Mutating a nanobody against RusA

Our target was the crossover junction endodeoxyribonuclease RusA: MILELPYPPSVNTYWRANGKRRFISKEGVLFKTAVQAICFRDKVGSFGDARLSVNIYIHPRSRRIFDLDNCLKAILDALMSAGVYDDDSQIDMLSIARSTPKPGGSAVVTISEYGTKG

The starting nanobody, numbered sequentially along its chain, was: QVQLVESGGGLVQAGGSLRLSCAVSGRTSDIIAMGWFRQAPGKEREFVATIFFLLNLELYADSVKGRFTISRDTAKNMVFLQMNSLKIEDTALYYCAVGTGSGSYASFREGGYAYWGQGTQVTVSS

Predicted structure:
Amino acid sequence: MILELPYPPSVNTYWRANGKRRFISKEGVLFKTAVQAICFRDKVGSFGDARLSVNIYIHPRSRRIFDLDNCLKAILDALMSAGVYDDDSQIDMLSIARSTPKPGGSAVVTISEYGTKG
Amino acid sequence: QVQLVESGGGLVQAGGSLRLSCAVSGRTSDIIAMGWFRQAPGKEREFVATIFFLLNLELYADSVKGRFTISRDTAKNMVFLQMNSLKIEDTALYYCAVGTGSGSYASFREGGYAYWGQGTQVTVSS
């Protein structure tokens, strides 16, 4: 399964704190809502509790350098919240790579069952 | 706490064009996305188009891609659906909907659309 998502918020902008309480930022809610809408439009099903392989290519907005892993948590959380899988612990293989810049940026996510048998 | 009023529906011949408008009032600062949905008689409501404000992202159903364009006027709190090359199968009641960042229930599991208009009828004749 392949999904093209909007450019994710960084982990530093995904949550907000107000005193001792934590909640998802407006940017985080926007991203989760967009991912849910994409899954609804494309009739994306659930992998349930299957073991998963997840590959992510990030198309940055520009050639500015950024930490690649800052994008990861928002993507995985949004996919789980959209019901693509039940829990991040299902992921047995995870890769994330920088790709060519695109106007507005994007993230291309490929998800398949992890088929290694022991 | 958000009110939506659709307009611009009507009768049009196949191949023609219409522009739907959705005026948004009330507490608009929390709105993160706006969309158009439609329901034909005897059918389920279906997705047509969505625009996400801060992401500069527009989504379209395959059946309308290339023919319909969603847009907004931020200054007037309005969203539009330009419908070109209309077909008989586009006949439906068209709804405007908005998604907000407030309220945990509306923001994640239902496509993010918390408020809906009453709809405007579009009828395409041969």

Every structure and binding change here came from a prediction of the interface, and none was measured.

In trial 1, introducing L55F, Y105F and A106P into the nanobody was predicted to lower binding. Position 55 in CDR2 gained an aromatic ring, while CDR3 lost a hydroxyl and took on a rigid proline. Neither the start nor the variant docked convincingly, so we had no contacts to explain the drop. The starting design remained our best so far, the baseline.

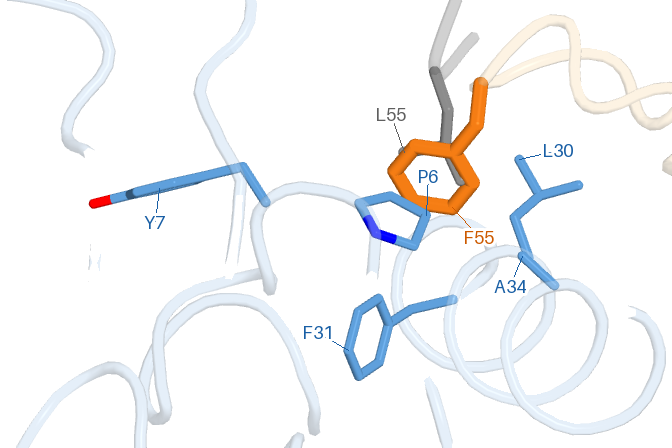
L55F near target P6, L30 and A34, with the old side chain in gray, the new in orange and target residues in blue. Here and below, any dashes link polar atoms that lie close in one sampled model; the text goes by what most predictions agree on, which may be fewer bonds.

Trial 2 combined I32M in CDR1 with L55M, L57F and L59Y in CDR2, and predicted affinity weakened. Branched side chains gave way to flexible methionines and larger rings. The loops stayed largely hydrophobic, but no reliable binding position emerged.

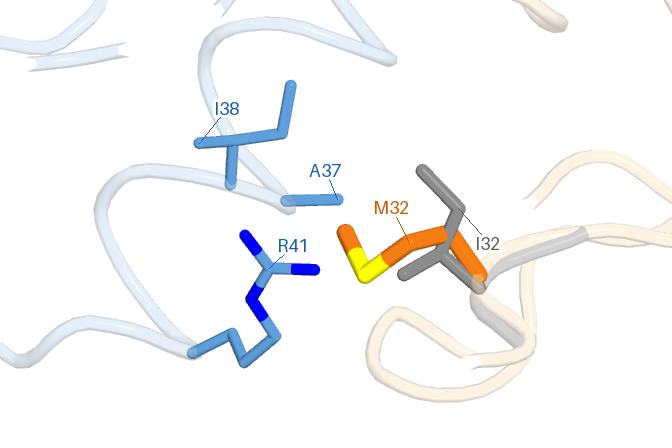
I32M near target A37, I38 and R41, with the old binder overlaid on the new pose.

Under F52Y, L55S and F108R, in trial 3, computed affinity went down. All three made the binder more polar, adding hydroxyls to CDR2 and a positive charge to CDR3. Losing greasy surface could have mattered, though the docking was too uncertain to say.

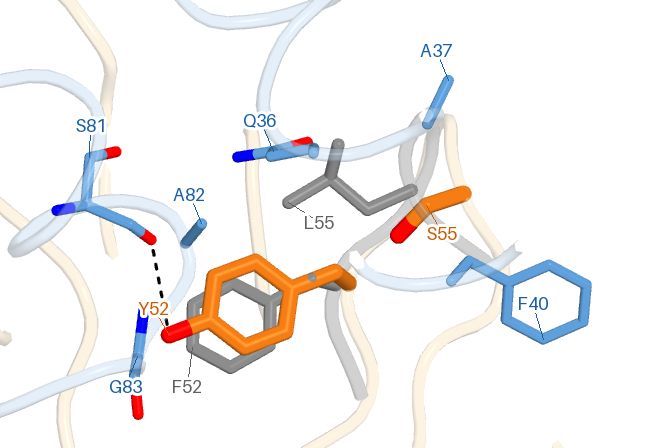
F52Y and L55S, overlaid near target Q36, A37, F40 and S81.

Trial 4 brought L57E, G101D and E110Q, and the model suggested this variant might well bind less tightly than the baseline. It added acids to CDR2 and CDR3 while neutralizing another in CDR3. Again we had no trustworthy contacts to interpret.

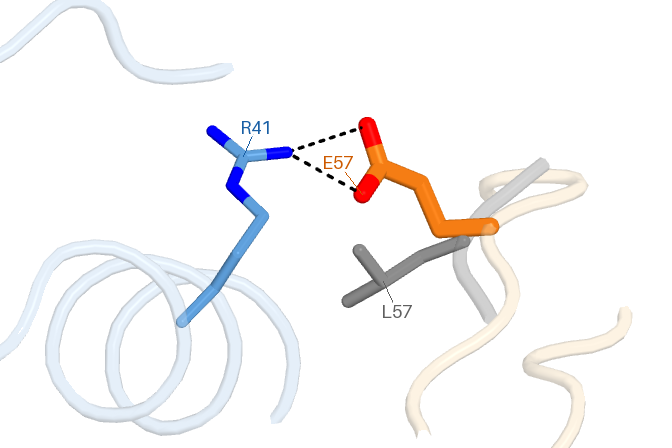
L57E, overlaid near target R41.

Introducing D30Y, I32W and G101K in trial 5 lowered predicted binding. CDR1 gained large aromatic rings, and a flexible CDR3 glycine became lysine. Position 101 had now carried either charge without a settled complex, though always alongside other mutations.

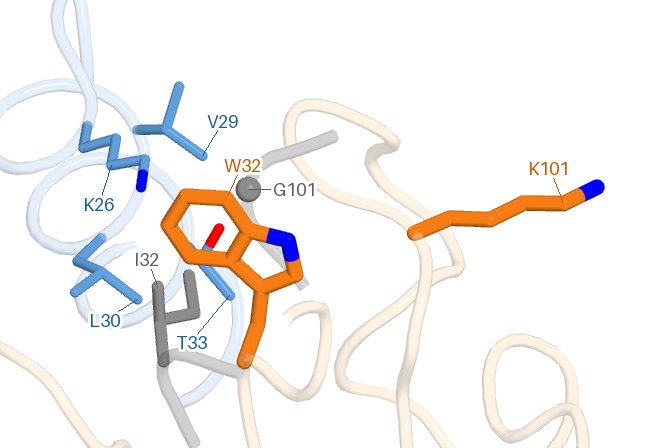
I32W and G101K near target K26, V29, L30 and T33.

With F52E, L57Y, L59F and R109L, trial 6 weakened the expected affinity. CDR2 traded a ring for an acid and its leucines at 57 and 59 for rings, while CDR3 lost a positive charge. The binder's placement remained unresolved.

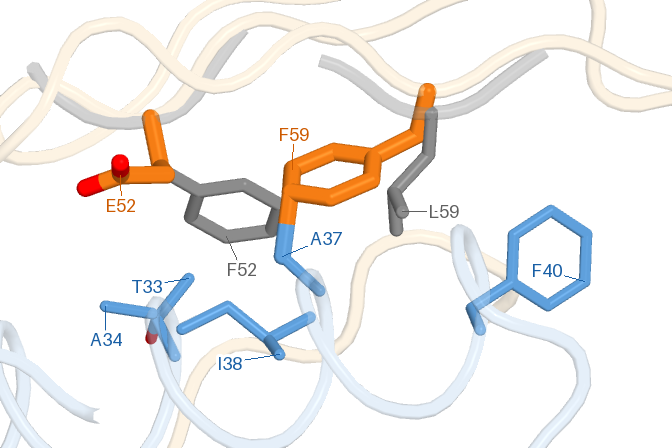
F52E and L59F, overlaid near target T33, A34, A37, I38 and F40.

Under trial 7's F52R, L55I and S107E, modelled affinity fell. CDR2 received a positive charge and a differently branched side chain, and CDR3 gained an acid. Tyrosine, glutamate and arginine at 52 had all appeared in weaker variants. That hinted at a preference for phenylalanine, without dependable contacts to support it.

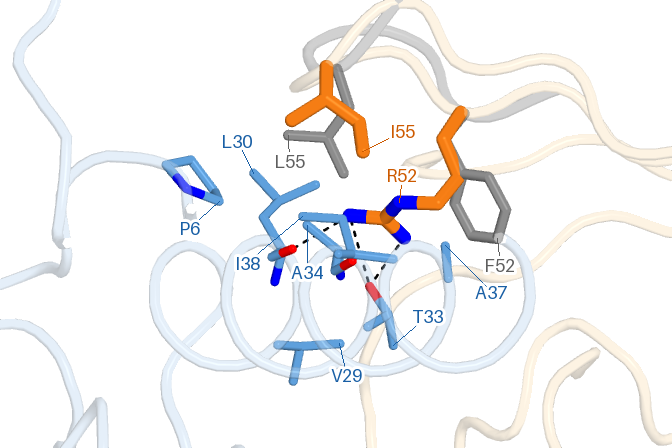
F52R and L55I, overlaid near target P6, L30, T33, A34 and A37.

The trial 8 variant, with L54I, L55M and R109T, was predicted to bind about as tightly as the baseline. The CDR2 swaps preserved size and greasiness, while threonine shortened and neutralized position 109. With neither design clearly docked, the tie told us little, and we kept the start.

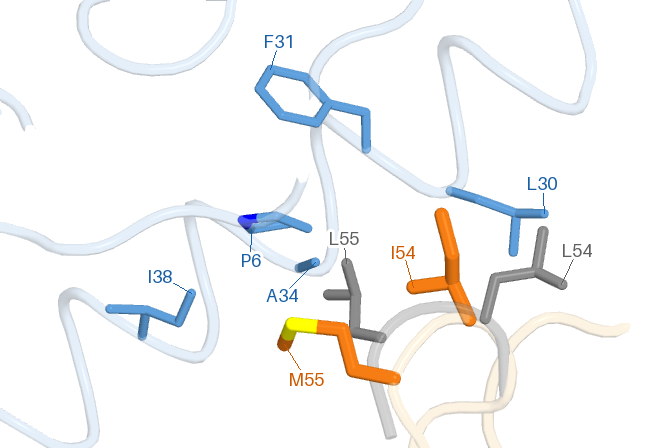
L55M and L54I, overlaid near target P6, L30, F31, A34 and I38.

Introducing E110I and G112S in trial 9 reduced computed binding. Within CDR3, an acid became hydrophobic and a glycine gave up some backbone freedom. No credible interface appeared to explain the loss.

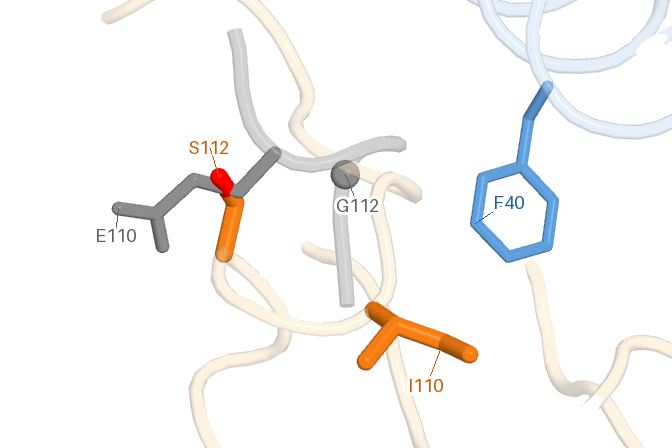
E110I and G112S, overlaid near target F40.

In trial 10, L55V and F108V weakened predicted affinity. Both shrank hydrophobic side chains, one in CDR2 and one in CDR3. Valine offered less surface to bury, but without a firm pose that explanation was a guess.

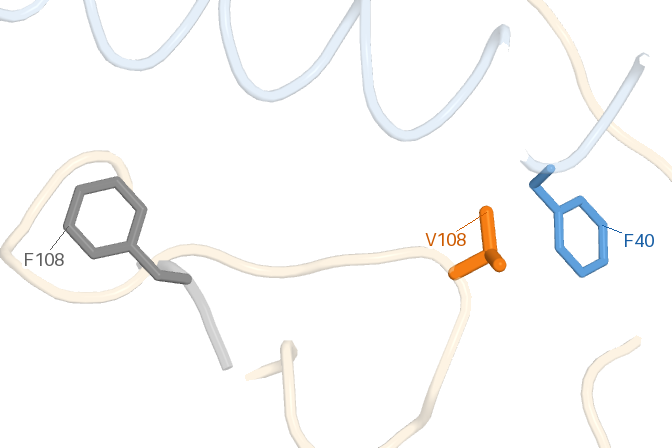
F108V, overlaid near target F40.

Under D30N, I32E, F108L and G111F, in trial 11, expected affinity went down. An acid effectively moved along CDR1, and a ring moved along CDR3. The docking stayed ambiguous, and the start was still our baseline.

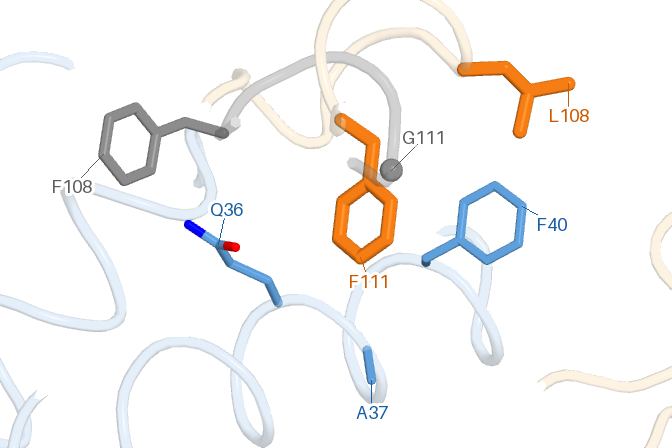
F108L and G111F, overlaid near target Q36, A37 and F40.

Trial 12 combined L55F, L59I and Y105F, and the variant was predicted to bind far more tightly than the baseline. Where we had had no reliable contacts, we now had a defined interface. In CDR2, F55 lay against the target's loop residue P6 and helical L30 and A34, while I59 rested on target A37, F40 and R41. In CDR3, F105 met target T33.

The chemistry made sense. A broad ring could cover the nonpolar patch around the target's P6 and L30, and the small alanines of its helix would let hydrophobic side chains come close. But recall that trial 1 also carried L55F and Y105F, with A106P in place of L59I. Those two phenylalanines had not been enough there, and we could not tell whether adding isoleucine, omitting proline or both made the difference. We carried all three mutations forward.

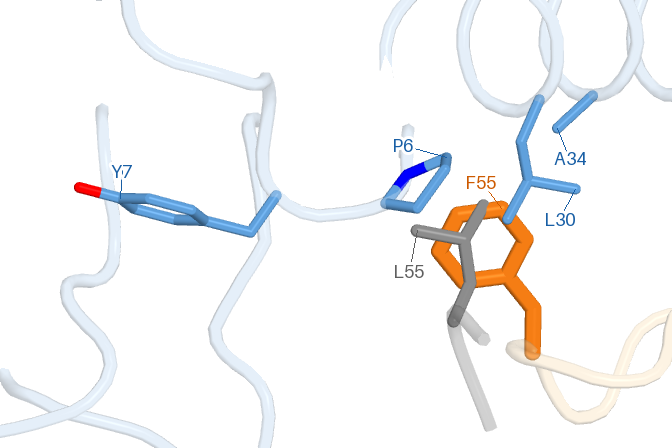
L55F near target P6, Y7, L30 and A34.

Introducing L54E and Y113S in trial 13 raised predicted binding. In CDR2, E54 leaned on target L30 just as the leucine had, plausibly through its methylene groups, leaving the charge free to face water. Position 113 in CDR3 had no stable contact before or after. Meanwhile, the binder's F52 lost its hold on target L30, and F105 lost T33. So the contacts did not explain the gain, and the pair entered the baseline together.

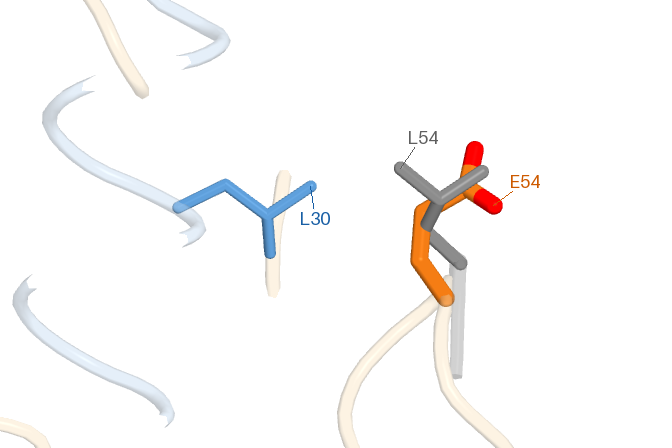
L54E beside target L30.

With D30N, S102P and A106P, trial 14 sharply weakened modelled affinity. In CDR1, D30 had grazed target K26, and the neutral asparagine lost that touch. In CDR3, P102 found target V29, where serine had made no lasting contact, and position 106 went from brushing Q36 to resting on F40. Elsewhere, the binder's I32 came away from target K26, and R109 from F40. The prolines may together have reshaped the loop, gaining local contacts at the expense of established ones. We kept the trial 13 baseline.

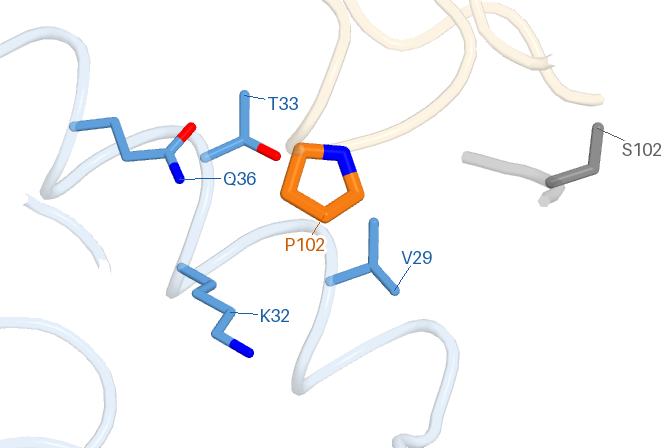
S102P, overlaid near target V29, K32, T33 and Q36.

Under F53V, G99L, G103V and A106P, in trial 15, computed affinity went up. V53 in CDR2 settled against target L30, which the larger phenylalanine had not steadily reached. In CDR3, L99 gained a faint touch on target T33, V103 stayed clear of the target like the glycine before it, and P106 turned a glancing contact with Q36 into real packing.

Valine may have fitted better beside L30, and replacing the glycines may have steadied CDR3, but no mutation was isolated. Notice that A106P had also appeared in two weaker variants, so its effect could have depended on its company. All four mutations joined the baseline.

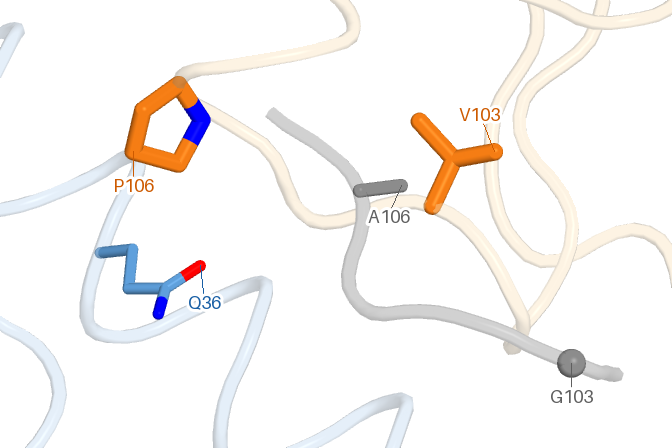
A106P and G103V, overlaid near target Q36.

Trial 16 added D30N, S102P and S104Q, and the variant was expected to bind about as tightly as the baseline. N30 brushed target K26, with which D30 no longer had a steady contact. P102 again lay on target V29, and the longer Q104 grazed S81 as well as the Q36 that serine had touched. These additions brought no clear benefit, so we left them out. They also showed that D30N and S102P, both present in trial 14, need not be harmful in a different setting.

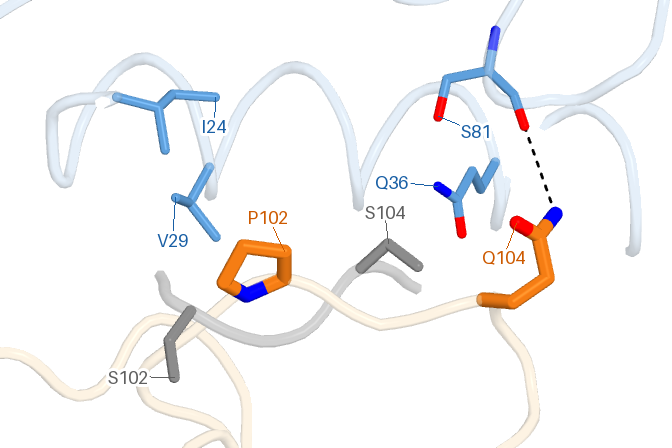
S102P and S104Q, overlaid near target I24, V29, Q36 and S81.

The best design overall was therefore that of trial 15, predicted to bind far better than the start and through a well-defined interface. It carried F53V, L54E, L55F, L59I, G99L, G103V, Y105F, A106P and Y113S: QVQLVESGGGLVQAGGSLRLSCAVSGRTSDIIAMGWFRQAPGKEREFVATIFVEFNLEIYADSVKGRFTISRDTAKNMVFLQMNSLKIEDTALYYCAVLTGSVSFPSFREGGSAYWGQGTQVTVSS

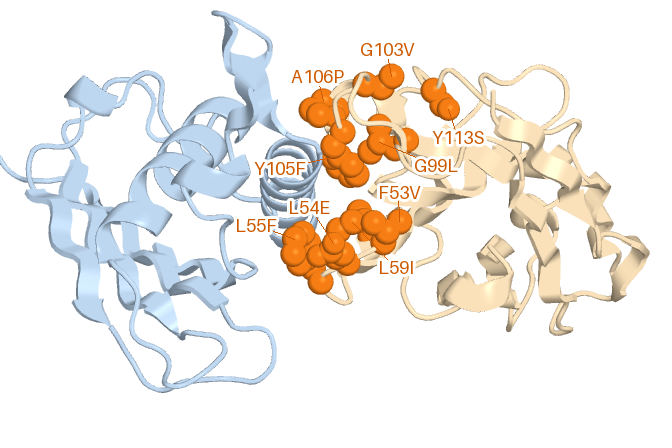
The whole final complex, with the target in pale blue, the binder in pale orange and side chains changed from the start as orange spheres.

So what did this target want? The predictions favored a mostly hydrophobic cover over its helical surface from K26 to R41, with CDR2 at the center. There the binder's aromatic F52 covered target T33, A34 and A37, and F55 bridged P6, L30 and A34. Branched aliphatic side chains filled in around them: V53 on target L30, L57 on A34 and I38, and I59 on A37, F40 and R41. Position 54 accepted glutamate while still touching L30.

On either side, CDR1's I32 lay across target K26, V29, L30 and T33, while CDR3's F105 spanned Q36, A37 and F40, with P106 on Q36 and the long R109 on F40. Polar links completed the site. Binder S29 and F105 formed backbone hydrogen bonds with target K26 and Q36, respectively, and framework D62 made a salt bridge with the target's loop residue K43.

The predictions leaned against charges at binder positions 32, 52 and 57, small side chains at 55, and aromatic rings at 57 and 59. Those cautions were tentative, since they came from combined mutations in poorly docked variants. What the models favored most was closely fitted nonpolar side chains along the helix, and added contacts were no bargain when established ones were lost.